# An antibody Fv against a DUF4258 domain-containing protein

The binder covers a stretch of β-strands on the target, together with the neighbouring loops, the C-terminus and one edge of a helix. The target is a DUF4258 domain-containing protein from Pseudonocardiaceae. All structures and effects described here come from a structure prediction model, and real binding may differ.

Target sequence: MYSVVTDSEVVSQLKALPADALRSYDDAVLVLELAPWNGRSYNDEKPDCSMRELVFDNGFGTITYLILEDQREVHVLVVQWLG

Starting Fv: VH: QVQLTESGPGLVAPSQSLSITCTVSGFSLTDYIVHWVRQPPGKGLEWLVVINVDGSANYNSALKSRLSISKDNSKSQVFLKMNSLQTDDTAMYYCARWHSMDYWGQGTTLTVSS VL: DIELTQSPATLSVTPGDSVSLSCRASQSLIKLLHWYQQKSHESPRLLIKYASIRESGIPSRFSGSGSGTDFTLSINSVETEDFGMYFCQQSAKNPLTFGGGTKLEIK

Residues are numbered sequentially along each chain, without an antibody numbering scheme. Binder residues are labelled heavy-chain or light-chain, and all others belong to the target. Each step modifies the parent, the best design so far, and is compared with it.

## The Gln80 strand, the helix and flanking loops

Step 1 makes heavy-chain His35→Ile/Asn52→Gln and light-chain Leu32→His. In the parent, these residues respectively graze Leu82, hydrogen-bond to the Asn58 backbone beside Gly59 and Phe60, and rest on Gln80. The variant is far less likely to bind, by the model. It has no reliable placement, so the damage cannot be traced to one substitution.

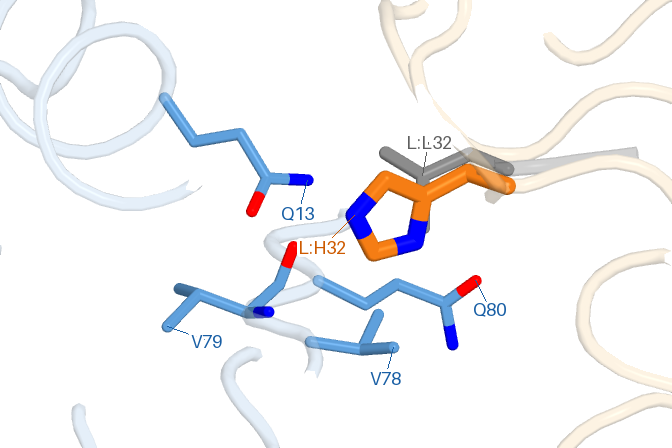
Light-chain Leu32→His, laid onto the parent's pose near Val79 and Gln80, with the old side chain gray, the new one orange and target residues blue. Here and below, any dashes link polar atoms that lie close in one sampled model; the description keeps to bonds found in a majority of the models.

Step 2 pairs heavy-chain Val53→Leu, at a glancing contact with Asn58, with light-chain Ile30→Leu, which lies against the helix at Glu9 and Gln13. The pair is predicted to be strongly deleterious. Both changes are conservative, yet the model finds no convincing complex, and the contacts offer no explanation.

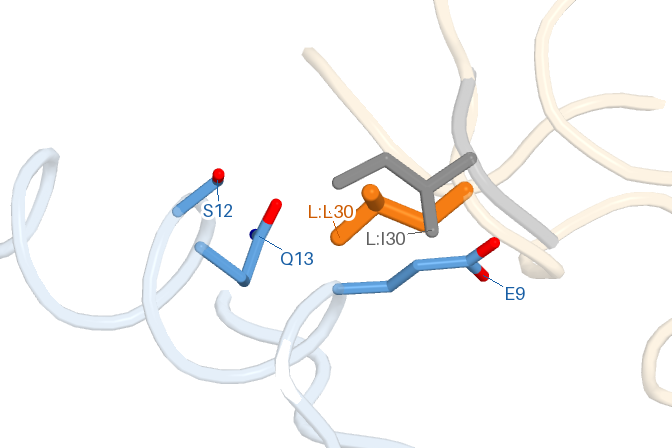
Light-chain Ile30→Leu beside Glu9, Ser12 and Gln13.

Step 3 tries light-chain Ile30→Tyr/Lys49→Phe, replacing the same helix contact and a framework lysine that hydrogen-bonds to the Tyr42 backbone. It ranks far lower. The tyrosine keeps the helix contacts and bonds to the Leu77 backbone, but the phenylalanine can only lean on Tyr42. Light-chain Tyr50 also loses its bond to Gln80, and heavy-chain Trp98 leaves Arg40. The added bulk may unsettle the fit.

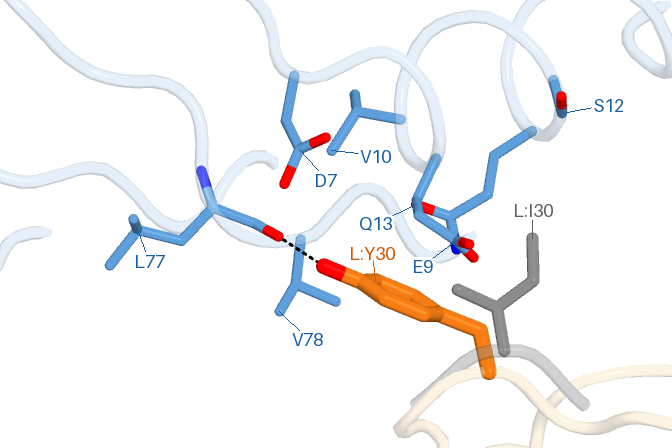
Light-chain Ile30→Tyr near Glu9, Gln13 and Leu77.

Step 4 combines heavy-chain Tyr32→Lys/Asp54→Glu with light-chain Tyr50→Phe. Heavy-chain Tyr32 lies on Arg40 and Asp54 brushes Asn58, while light-chain Tyr50 covers Val78 and Gln80 and hydrogen-bonds to the latter. The set is predicted to be neutral and is not kept. The lysine puts a positive charge near Arg40, the glutamate reaches Asn58, and the phenylalanine keeps the ring contacts without the bond. Gains and losses may cancel.

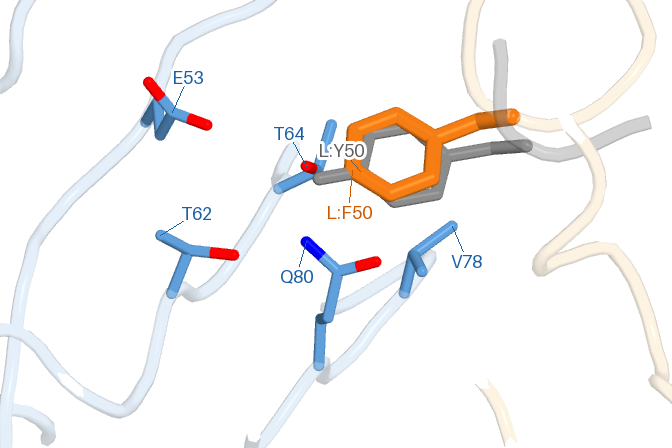
Light-chain Tyr50→Phe over Val78 and Gln80.

## Between Gly59, Thr62 and Leu82

Step 5 makes heavy-chain His99→Phe and light-chain Ile30→Asn/Leu32→Asn. The histidine, in CDR-H3, bonds to the Gly59 backbone and touches Thr62 and Leu82, while the light-chain pair meets the helix and Gln80. The model ranks the variant lower. The phenylalanine spreads onto Phe60, Gly61 and Gln80, and the asparagines bond to the Glu9 and Val79 backbones. These gains apparently fail to offset the loss of the Gly59 bond and of light-chain Tyr50's bond to Gln80.

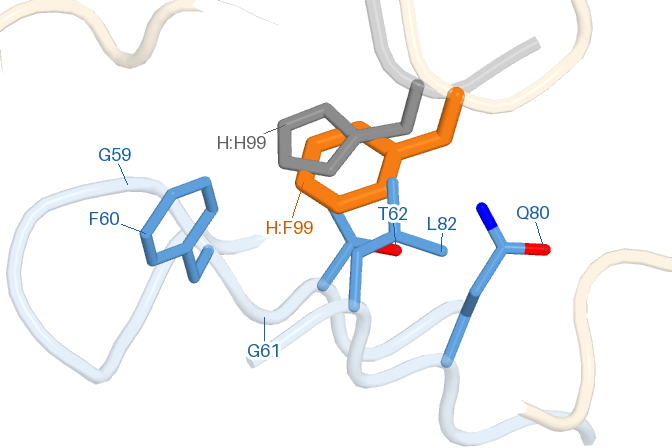
Heavy-chain His99→Phe among Gly59, Phe60, Thr62, Gln80 and Leu82.

Step 6 changes that histidine alone, with heavy-chain His99→Leu. This is predicted to impair binding severely, and no dependable pose emerges. Like phenylalanine, leucine has no side-chain donor for the Gly59 backbone, which suggests that the site needs a polar partner.

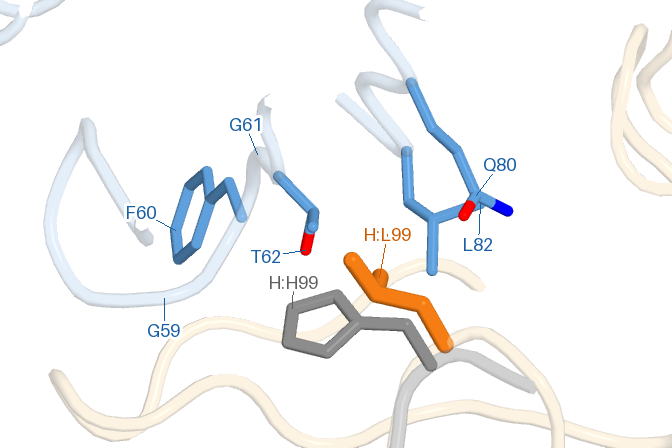
Heavy-chain His99→Leu near Gly59, Thr62 and Leu82.

Step 7 tests heavy-chain Val50→Leu/Asn52→Met/His99→Leu. The valine skims Phe60 and Leu82, and the other two residues bond to the backbone of the Asn58–Gly59 loop. The combination is predicted to be very harmful. Its placement is again uncertain, and since heavy-chain His99→Leu does comparable harm alone, little is learned about the other two.

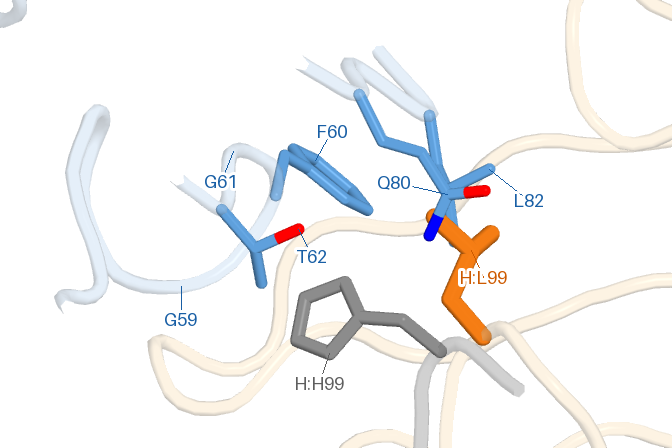
Heavy-chain His99→Leu, laid onto the parent's pose near Gly59, Thr62 and Leu82.

Step 8 makes heavy-chain Tyr32→Trp/Ile33→His/Asn52→Val, altering the ring on Arg40, a faint contact with Gly59 and Leu82, and the bond to the Asn58 backbone. By the model, binding becomes much less likely. Without a trustworthy complex, crowding by the larger residues is only a guess.

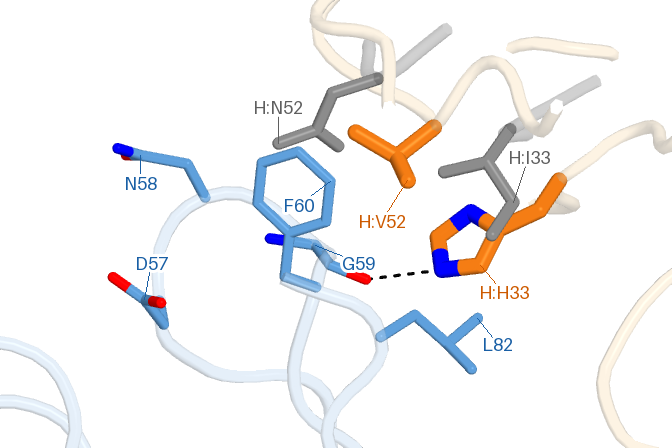
Heavy-chain Asn52→Val and Ile33→His near Asn58, Gly59, Phe60 and Leu82.

## The Asn58 loop, the C-terminus and the helix edge

Step 9 makes heavy-chain Val53→Leu/Ser100→Thr and light-chain Ile30→Leu. The valine is at the edge of Asn58, the serine has no stable target contact, and the isoleucine meets Glu9 and Gln13. The variant ranks higher and becomes the parent. Heavy-chain Leu53 lies along Asn58 and Gly59 and forms a backbone-to-backbone bond with Asn58, while light-chain Leu30 rests on Gln13. Only the threonine distinguishes this design from step 2, yet it makes no steady contact either. It may act indirectly, perhaps by shaping CDR-H3.

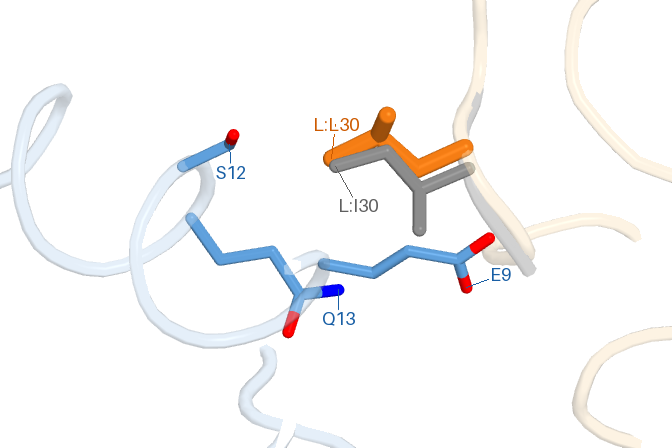
Light-chain Ile30→Leu against the helix at Glu9, Ser12 and Gln13.

Step 10 pairs heavy-chain Asn52→Gly with light-chain Asn94→Leu. The first asparagine now bonds to the backbone from Asp57 to Phe60, and the second has no lasting contact. The pair is predicted to improve binding and is carried forward. The glycine gives up those bonds, but heavy-chain Val50 settles against Phe60 and heavy-chain Asp54 bonds to Asn58. The leucine covers Leu82 and Gly83. A closer approach to the loop and new hydrophobic contact may both contribute, though neither substitution is tested alone.

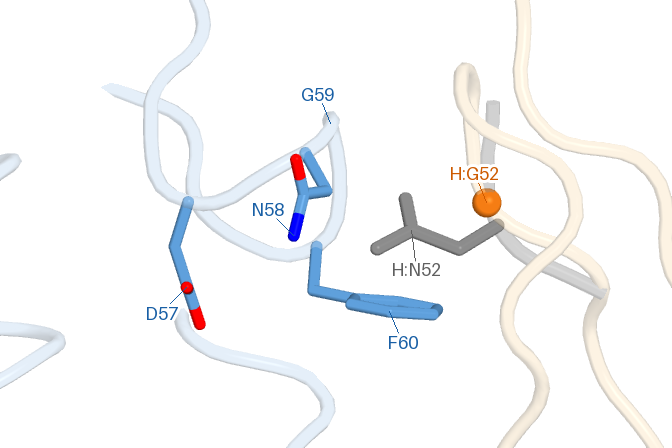
Heavy-chain Asn52→Gly beside the loop from Asp57 to Phe60.

Step 11 makes light-chain Lys31→Arg, where the lysine just reaches Glu9. The change is predicted to be harmless but no help, and the parent stays. The arginine forms a salt bridge with Glu9, which probably adds little at an edge open to water.

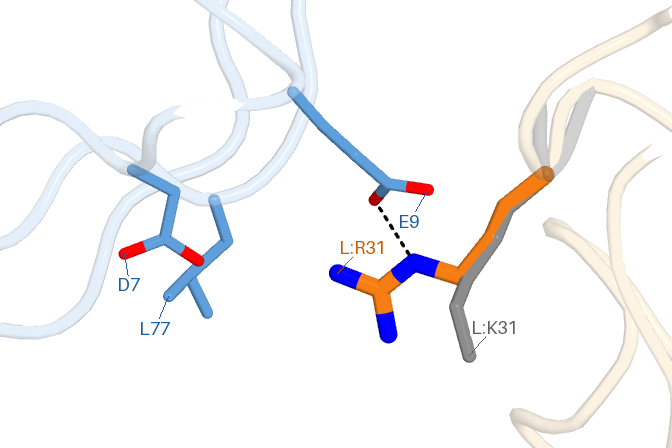
Light-chain Lys31→Arg near Asp7, Glu9 and Leu77.

Step 12 tries light-chain Ser91→Asp/Leu94→Pro. The serine touches and hydrogen-bonds to Gln80, and the leucine covers Leu82 and Gly83. The model considers this variant far less likely to bind. The aspartate keeps the bond but not the close fit, and the proline retains only Leu82. Burying a charge or stiffening CDR-L3 could each be responsible.

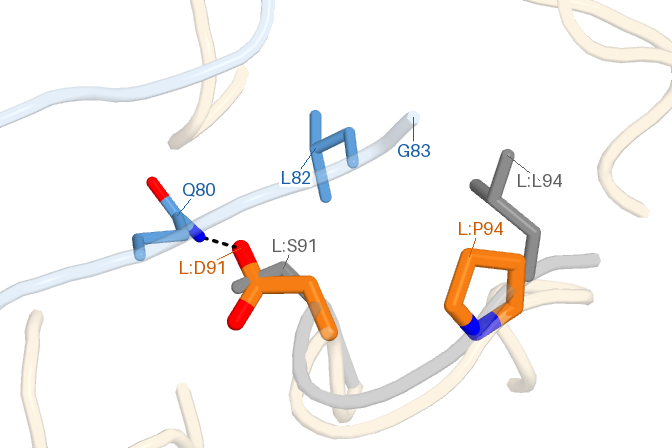
Light-chain Ser91→Asp/Leu94→Pro near Gln80, Leu82 and Gly83.

## Arg40 and the central strands

Step 13 combines heavy-chain Asp102→Ala, at the fringe of Arg40, with light-chain Leu32→Ile, which sits on Gln80. The predicted effect is deleterious. The alanine makes no steady contact, the isoleucine only grazes the strand, and heavy-chain Trp98 trades Arg40 and Val55 for Gln80 and Leu82. Losing the acid near Arg40, the leucine's shape, or both may loosen the centre.

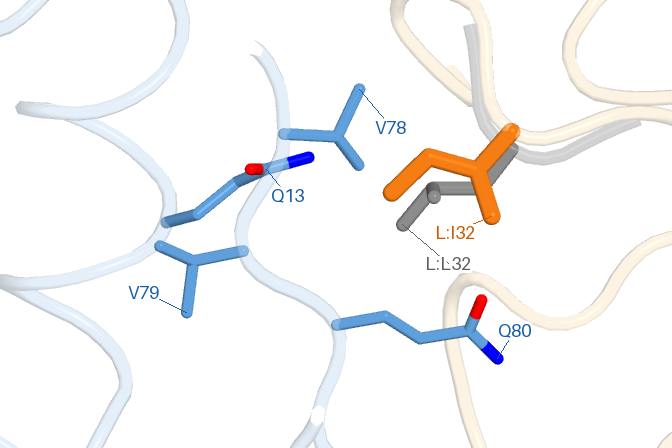
Light-chain Leu32→Ile near Gln13, Val79 and Gln80.

Step 14 makes heavy-chain His99→Asn, at the residue that bonds to Gly59 and touches Thr62 and Leu82. It is predicted to be beneficial and joins the parent. The asparagine keeps the Gly59 bond, adds one to Thr62, and bonds to Gln80 through its own backbone. Light-chain His34 now also bonds to Gln80, and light-chain Lys49 forms a salt bridge with Glu53. A compact amide seems to satisfy this polar site, as leucine and phenylalanine cannot, while letting its neighbours draw closer.

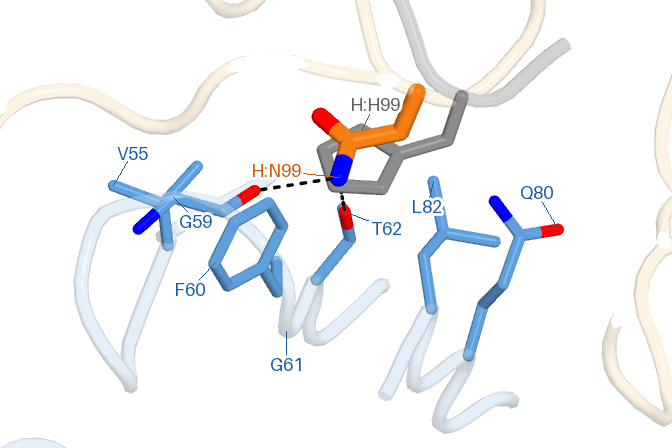
Heavy-chain His99→Asn among Gly59, Thr62 and Gln80.

Step 15 makes heavy-chain Leu53→Met and light-chain Leu30→Ala/Leu96→Ala. These leucines contact the Asn58 loop, the helix and Leu82, respectively. The variant ranks about level with the parent and is not adopted. The methionine keeps the backbone bond and extends to Val55, the alanines give up most of their contact, and light-chain Ser67 bonds to Glu9. The two light-chain leucines may be dispensable, or the gains may mask their loss.

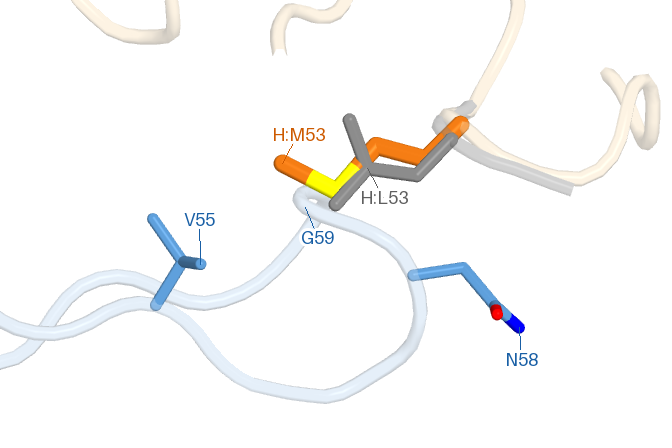
Heavy-chain Leu53→Met near Val55, Asn58 and Gly59.

## The interface as a whole

The best design is the one from step 14, carrying heavy-chain Asn52→Gly/Val53→Leu/His99→Asn/Ser100→Thr and light-chain Ile30→Leu/Asn94→Leu. It ranks far higher than the start, and its interface is predicted with confidence.

Final Fv: VH: QVQLTESGPGLVAPSQSLSITCTVSGFSLTDYIVHWVRQPPGKGLEWLVVIGLDGSANYNSALKSRLSISKDNSKSQVFLKMNSLQTDDTAMYYCARWNTMDYWGQGTTLTVSS VL: DIELTQSPATLSVTPGDSVSLSCRASQSLLKLLHWYQQKSHESPRLLIKYASIRESGIPSRFSGSGSGTDFTLSINSVETEDFGMYFCQQSAKLPLTFGGGTKLEIK

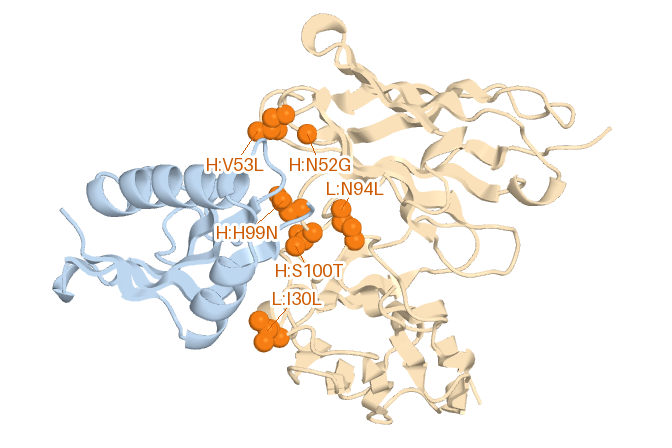
The final complex, with the target pale blue, the binder pale orange and side chains that differ from the start as orange spheres.

The predictions favor a polar centre with hydrophobic contacts around it. Heavy-chain position 99 does best with a small amide that bonds to Gly59 and Thr62. Gln80 is held by hydrogen bonds from light-chain His34 and Ser91, with light-chain Leu32 and Tyr50 against it. Heavy-chain Trp98 spans Arg40, Glu53 and Val55, supported by heavy-chain Asp102 and light-chain Lys49, which pair with the opposite charges of Arg40 and Glu53.

Around that centre, the favored side chains come as pairs: heavy-chain Leu53 on the Asn58 loop together with Thr100, and heavy-chain Gly52 together with light-chain Leu94 over the C-terminus. Extra contacts at the helix edge bring no clear predicted gain.

The clearest thing to avoid is a hydrophobic residue at heavy-chain position 99. On weaker evidence from combined substitutions, the predictions also discourage replacing light-chain Leu32 or Lys49, removing heavy-chain Asp102, and placing an acid at light-chain position 91 or a proline at 94.